A phenylalanine on a loop sits at the heart of this binding site, on a GAF domain-containing protein from Gammaproteobacteria. Facing it is a helical minibinder of 92 residues.

Target sequence: MAKGVKLKLSESLYNELTDWCLQKQPELRLEFSVPVLGEGGTCSLFGELDPVPFNLSQTLSQAQLALLPMLQNVTDWVLHNTNVDWFGIYLKRINNEGDAILTKMSYFGVPSRAEFPLSEEFSTLSNNSYVGLYGEKRTINNVEQYRQAGGEYYTCDPKVKSELCWPIISNKNNTSSDPQEEILGIIDAECFENDRFDEKTQAIFEAACQFLSEKLTH

Starting binder: NSGGEVSEEEIEAVYQEFEDIAEDGLDAGLSINDIMEQIQDRGLDVLNRNYGPADSDSSSSSSSSRRHRRRLRERLDKAAFHLWKYARRKLR

Structure prediction before any mutation:
Amino acid sequence: MAKGVKLKLSESLYNELTDWCLQKQPELRLEFSVPVLGEGGTCSLFGELDPVPFNLSQTLSQAQLALLPMLQNVTDWVLHNTNVDWFGIYLKRINNEGDAILTKMSYFGVPSRAEFPLSEEFSTLSNNSYVGLYGEKRTINNVEQYRQAGGEYYTCDPKVKSELCWPIISNKNNTSSDPQEEILGIIDAECFENDRFDEKTQAIFEAACQFLSEKLTH
Amino acid sequence: NSGGEVSEEEIEAVYQEFEDIAEDGLDAGLSINDIMEQIQDRGLDVLNRNYGPADSDSSSSSSSSRRHRRRLRERLDKAAFHLWKYARRKLR
């Protein structure tokens, strides 16, 4: 495809998302159910919910809380424009213990764990941690074939047949010019059917990542 | 649903069932996803049969029963994780 056509299409989707966000006043979701964590800090295979919900207002700074309306708008736009069964936006932050983590800021779908460690050890278990740590896109249109080809990760939900997990990368240099500061977070989308991440759906997620990169950098 | 602590003998029988699911699945050419789904179904059945569903009306369950359910679940998660690692190595 010619460069001018791709640039125009990307700008059109970005503009649609921008208009969506200007027209919508989302309901904020500050509290949500999460599963009990299993062995090794992974999700429980047995789907049990923690009786204590995860609470963003008790976890996030005021600056981070101020991001939630925009993040919810993007999540709602994805729900409106795709047929994915689960979608979430996670942002990188440093917790009170000084550890780098991903925190789920907005999502739709079934309950899932709220936070992922950004550590080399956990990245061998979790696509979210891997993508958040190394910034490499993963688009898996057939999870079973991916595993048979040597792909590795632990899944909390065996019904997931396809997954897209992409980093949100800073689109601007800062004055310190550190290329490794560019991972701001991730998006994760999951489907209960194979082959759900076609070119149109990926273009929507490309626009979402570009939008998020712009809003989170500034 | 007794609400009492499941015996070590019953737990070992469940571990054997999980191992059998994994070995039979590998022999039959099932994916790791299919194997783990069968383990999930069996583990939930064991938990629910002994203690009821986790999301049931809390007025119908005791704090002791909830503690026993949680302890059993933790043990089953550990066994399932080890079998996931085992099955993954076999499929490489």

Every structure and effect on binding described here is a computed estimate, not a measurement.

That phenylalanine, the target's Phe46, is surrounded by the binder's Phe18, Leu44, Leu47 and Leu76. Beside it, the binder's Gln40 and Asp77 hydrogen bond to the same loop. Elsewhere, the binder's second helix meets the target's Pro158, and its third reaches the target's Tyr153 and Tyr154. Each step edits the best design so far and is judged against it.

The first step changes Gln40 to Val and Leu44 to Ile in the binder's second helix. Gln40 hydrogen bonds to the backbone of the target's Leu45 and touches Leu45 and Pro158, while Leu44 rests against the target's Phe46. Predicted binding deteriorates. No reliable pose emerges, so contacts cannot explain the loss. Both new side chains branch close to the backbone, which helices tend to disfavor, but their effects are not separated here.

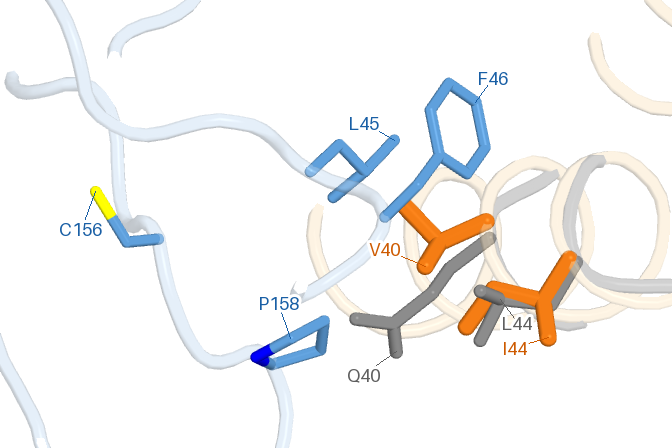
Gln40 to Val and Leu44 to Ile are laid onto the earlier pose, with old side chains gray, new ones orange, and the target's Leu45, Phe46 and Pro158 blue. Only one of the repeated predictions is pictured each time, with dashes for its possible hydrogen bonds; only those that persist from model to model count as bonds in the text.

The next step changes Gly43 to Val, where the second helix only grazes the target's Phe46. The variant is predicted to associate far less readily, and it cannot be placed with confidence. Glycine has no side chain, so valine may demand room that is unavailable beside the ring.

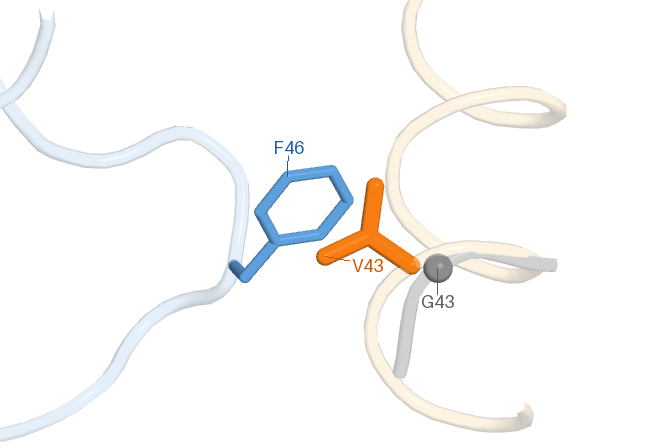
Gly43 to Val is laid onto the earlier pose beside the target's Phe46.

Gln40 to Arg replaces the residue that spans the target's Leu45 and Pro158. The modelled complex appears about as stable as before, and the starting design stays. Arginine touches Leu45 but gives up the backbone hydrogen bond and Pro158, while the binder's Asn33 loses its packing against Pro158 and its bond to the target's Val160. The glutamine's hydrogen bond therefore seems dispensable, at least when a long side chain still covers Leu45.

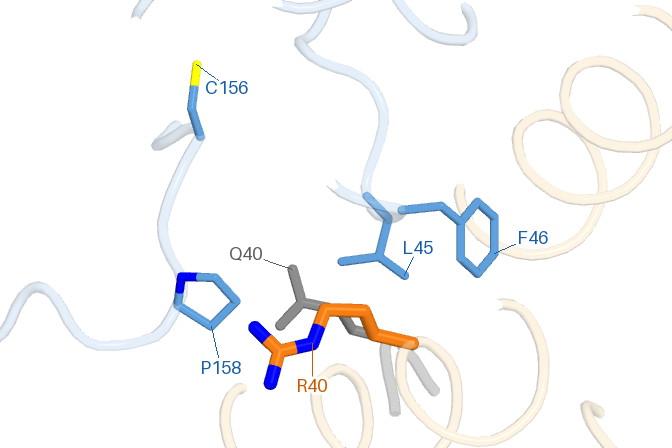
Gln40 to Arg is shown with the target's Leu45, Phe46, Cys156 and Pro158.

Glu37 to Tyr and Arg69 to Phe come together. Glu37, in the second helix, lies against the target's Pro158, and Arg69, in the third, forms a salt bridge with the target's Glu48. The predicted change in binding is a decrease. There is no dependable pose to inspect. Phenylalanine cannot make that salt bridge, which may matter, though the bulky tyrosine could also be responsible.

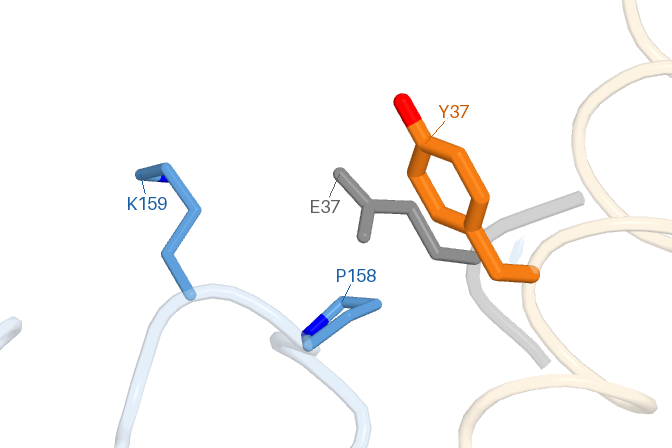
Glu37 to Tyr is shown near the target's Pro158 and Lys159.

Leu44 to Ile and Leu76 to Met alter residues that touch the target's Phe46 from the second and third helices. The computed effect on binding is an improvement, and both edits are carried forward. Both new side chains still meet the ring. The binder's Ile39 joins them as Leu47 withdraws, and its Ala54 leaves the target's Glu48. The pair probably reshapes the hydrophobic pocket for a closer fit. Since Ile44 is acceptable here, Val40 becomes the likelier cause of the first step's loss.

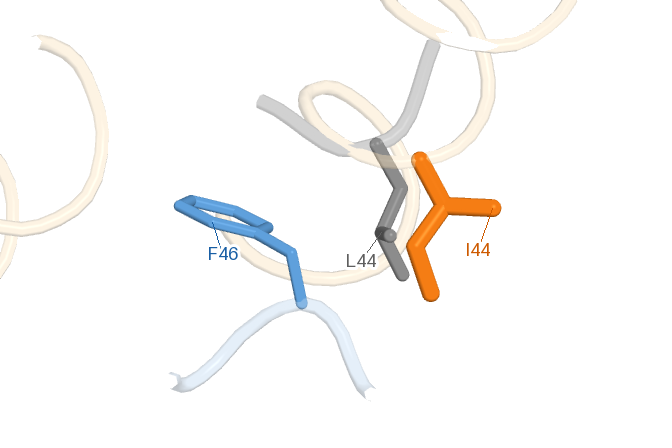
Leu44 to Ile is shown beside the target's Phe46.

Glu37 to Leu follows, at the position lying against the target's Pro158. Predicted binding improves over the best design so far, and the edit is kept. Leucine retains the proline contact, while the binder's Gln40 loses its own. A nonpolar side chain may suit the proline ring in this setting, although no added contact accounts for the gain.

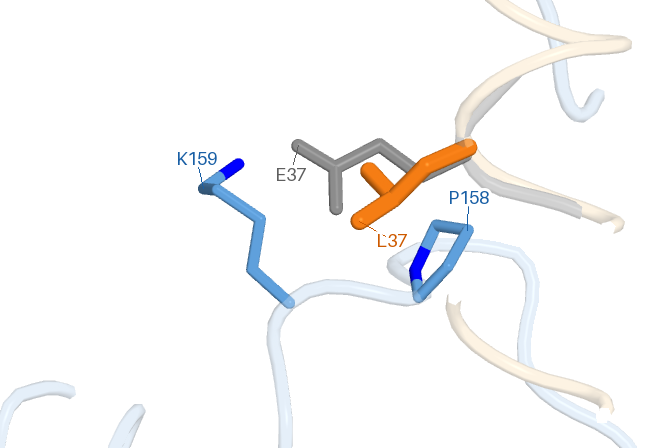
Glu37 to Leu is shown with the target's Pro158 and Lys159.

In the third helix, Arg73 to Leu is paired with Arg88 to Ser. Arg73 lies across the target's Val36, Phe46 and Glu48, forming a salt bridge with the last, and Arg88 forms one with the target's Glu152. This variant is expected to associate more readily, and it becomes the best design so far. Leu73 touches the same residues without the charge, Ser88 makes no lasting contact, and the binder's Trp84 gains a hydrogen bond to the backbone of the target's Tyr153. Exposed salt bridges often contribute little, so nonpolar packing and the new bond may outweigh them.

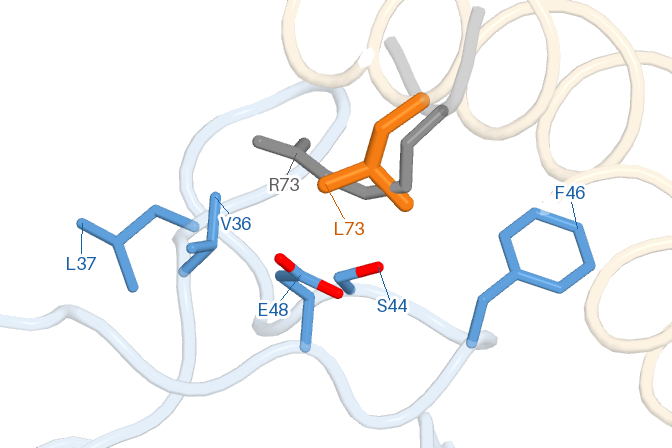
Arg73 to Leu is shown among the target's Val36, Ser44, Phe46 and Glu48.

The next step makes Leu37 to Gln and Ile39 to Leu in the second helix. Leu37 touches the target's Pro158, and Ile39 its Leu45 and Phe46. The modelled complex appears about equally stable, and neither edit is kept. Gln37 still meets the proline, while Leu39 nearly loses touch with its partners. New contacts may compensate, as the binder's Met36 and Gln40 reach the target's Leu45 and Pro158, respectively.

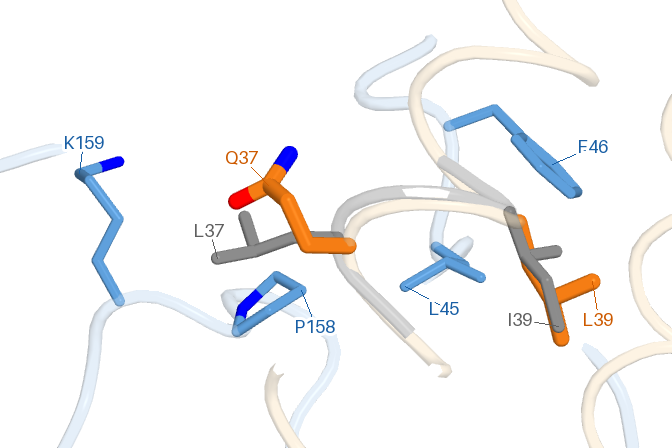
Leu37 to Gln and Ile39 to Leu are shown with the target's Leu45, Phe46 and Pro158.

Leu37 to Gly and Gly43 to Ala change the residue on the target's Pro158 and the one skimming its Phe46. The predicted change in binding is a large decrease, with no trustworthy pose. Glycine at 37 could loosen the helix and uncover the proline, and even a methyl group at 43 might crowd the ring, in keeping with the valine result.

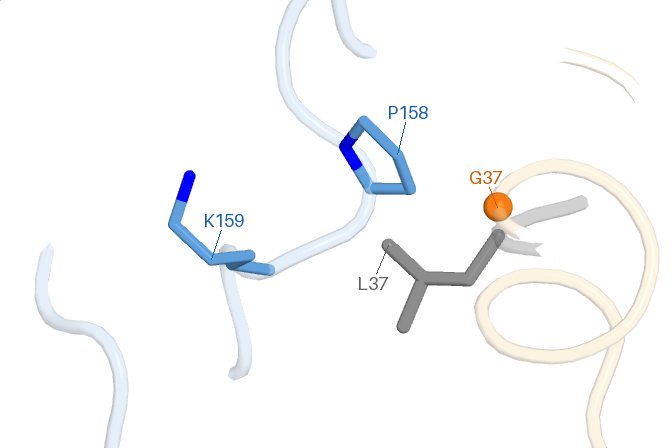
Leu37 to Gly is shown near the target's Pro158 and Lys159.

Leu37 to Glu with Ile39 to Leu revisits the contacts with the target's Pro158, Leu45 and Phe46. The computed effect on binding is about neutral, so the best design so far stands. The contacts shift just as they do with glutamine at 37. Leucine's earlier advantage over glutamate may thus depend on its surroundings, or be offset here by the edit at 39.

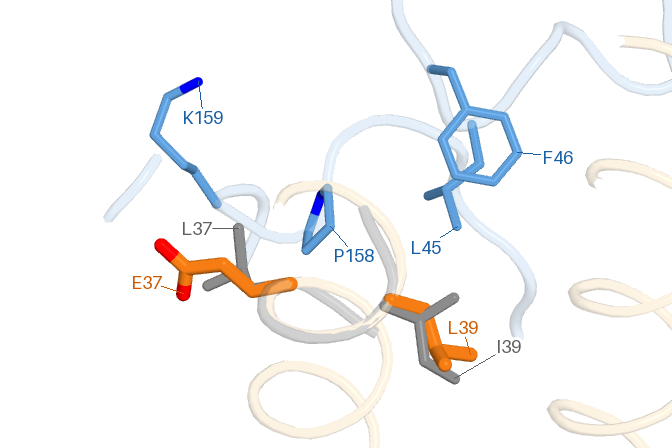
Leu37 to Glu and Ile39 to Leu are shown with the target's Leu45, Phe46 and Pro158.

Met36 to Tyr comes with His82 to Pro. Met36, in the second helix, touches the target's Pro158, while His82, in the third, has no consistent partner on the target. Predicted binding deteriorates. Yet Tyr36 reaches both Leu45 and Pro158, the binder's Gln40 regains Pro158, and its Arg92 bonds to the backbone of the target's Gly150. These gains do not explain the result. Pro82 stays clear of the target but may disrupt its own helix, since proline lacks the backbone hydrogen that helical bonding needs.

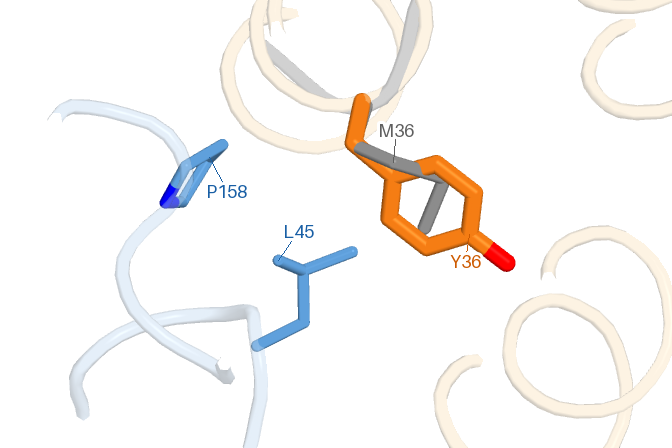
Met36 to Tyr is shown with the target's Leu45 and Pro158.

Next are Ile39 to Phe and Asp77 to Gly. Ile39 contacts the target's Leu45 and Phe46. Asp77, in the third helix, sits against the target's Gly38, Ser44 and Phe46, hydrogen bonding to Ser44 and the Leu45 backbone. The variant is predicted to associate far less readily. Both new residues only brush the target, and the binder's Phe81 leaves the target's Glu39. Contacts appear elsewhere, including a salt bridge from the binder's Arg70 to the target's Asp50, but losing the aspartate's bonds plausibly costs more.

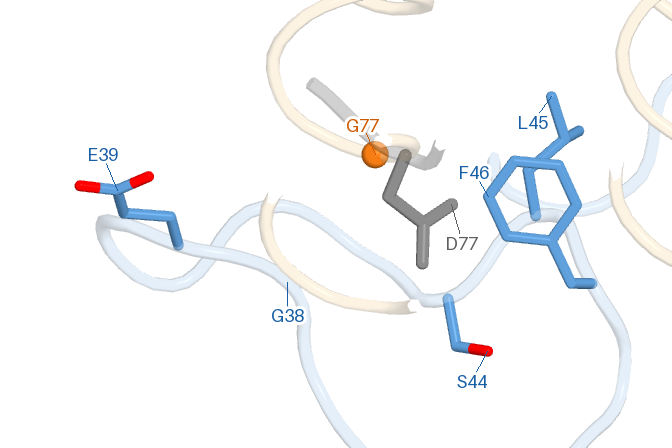
Asp77 to Gly is shown with the target's Gly38, Ser44, Leu45 and Phe46.

Asp27 to Asn changes a first-helix residue with no persistent target contact, and Leu73 to Trp changes one touching the target's Val36, Phe46 and Glu48. Carrying both, the modelled complex appears much less stable. Asn27 remains uninvolved, and tryptophan adds the target's Ser44 to its contacts. However, the binder's Asp77 loses its packing against Ser44 and its bond to Leu45, and its Arg69 no longer rests against Glu48. The large ring probably displaces these neighbors.

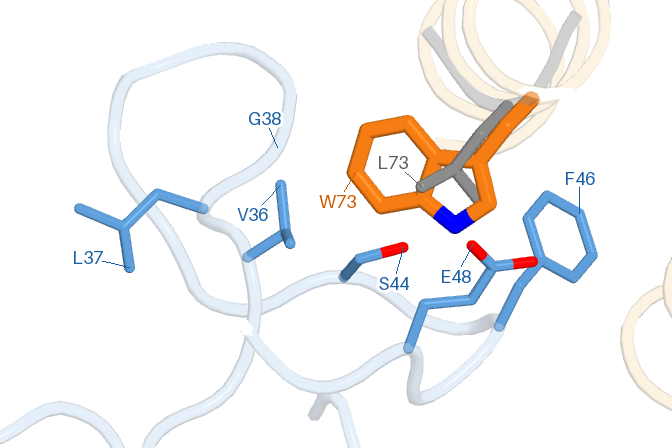
Leu73 to Trp is shown among the target's Val36, Ser44, Phe46 and Glu48.

Asp77 to Asn is made alone, at the residue bonded to the target's Ser44 and Leu45. The predicted change in binding is a large decrease. Asparagine keeps the same contacts, and the binder's Ala80 even gains one with the target's Phe46, so lost contacts are not the explanation. With shape nearly unchanged, charge is the likely difference: a carboxylate generally accepts stronger hydrogen bonds than a neutral amide.

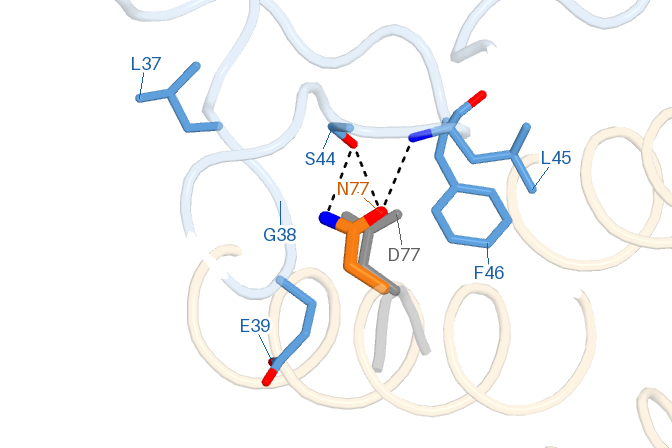
Asp77 to Asn is shown with the target's Gly38, Ser44, Leu45 and Phe46.

Leu47 to Lys and Asp77 to Glu alter a second-helix residue at the fringe of the target's Phe46 and the same loop-binding aspartate. The computed effect on binding is a large reduction. Lys47 forms a salt bridge with the target's Glu48, Glu77 keeps the aspartate's bonds, and both bond to the Phe46 backbone. Meanwhile the binder's Leu73 loses the target's Val36 and Phe46, and its Ile39 loses Leu45. The longer charged side chains may make their bonds at the expense of hydrophobic packing.

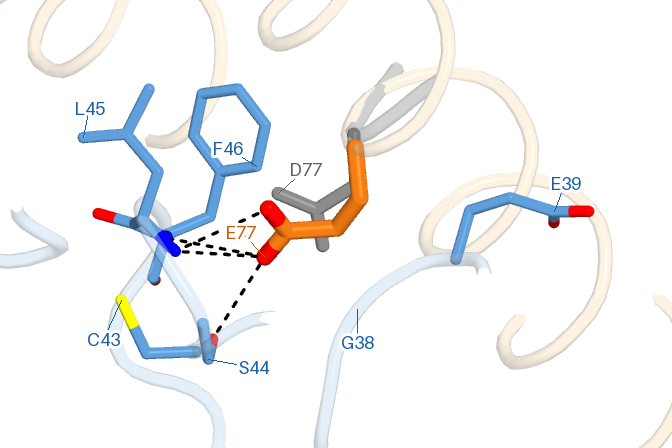
Asp77 to Glu is shown with the target's Gly38, Cys43, Ser44, Leu45 and Phe46.

Ala80 to Arg and Phe81 to Leu are neighbors in the third helix. Ala80 lightly touches the target's Leu45 and Phe46, and Phe81 leans on its Glu39 and Tyr154. Predicted binding deteriorates sharply. Arg80 presses against the loop and bonds to the target's Tyr154 and Cys43 backbone, but Leu81 keeps only Tyr154. The binder's Ile39 loses Leu45 and Phe46, and its Ser31 loses the target's Glu144. Arginine may wedge the surfaces apart, though the missing aromatic ring could contribute too.

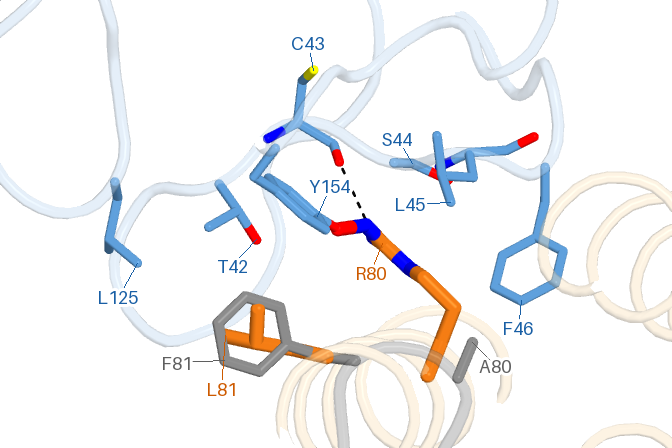
Ala80 to Arg and Phe81 to Leu are shown with the target's Cys43, Leu45, Phe46 and Tyr154.

The best design overall carries Glu37 to Leu, Leu44 to Ile, Arg73 to Leu, Leu76 to Met and Arg88 to Ser. It is predicted to bind far better than the starting design, with a confidently modelled interface.

Final binder: NSGGEVSEEEIEAVYQEFEDIAEDGLDAGLSINDIMLQIQDRGIDVLNRNYGPADSDSSSSSSSSRRHRRRLLERMDKAAFHLWKYASRKLR

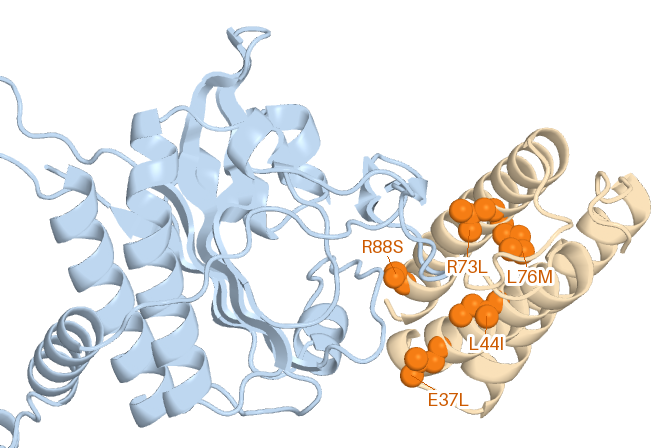
The whole final complex is shown with the target pale blue, the binder pale orange, and side chains that differ from the start as orange spheres.

The predictions favor a binder that encloses the target's Phe46 in fitted hydrophobic side chains, here Phe18, Ile39, Ile44, Leu73 and Met76, and that presents an aspartate at 77 to the target's Ser44 and Leu45. Even asparagine is a poor substitute there. Around this core, the best design keeps aromatic Phe81 and Trp84 against the target's Tyr154, Asn33 bonded to the target's Arg147 and nearby backbone, and Arg69 paired with the target's Glu48, though none of these is tested alone. Leucine at 37 suits the target's Pro158, with glutamine or glutamate tolerated alongside Leu39, and position 40 accepts glutamine or arginine.

The predictions disfavor enlarging the binder's Gly43. On the less certain evidence of paired edits, they also argue against bulky residues at 73 and 80, new glycines or prolines within the helices, and extra polar bonds that cost the packing around the target's Phe46.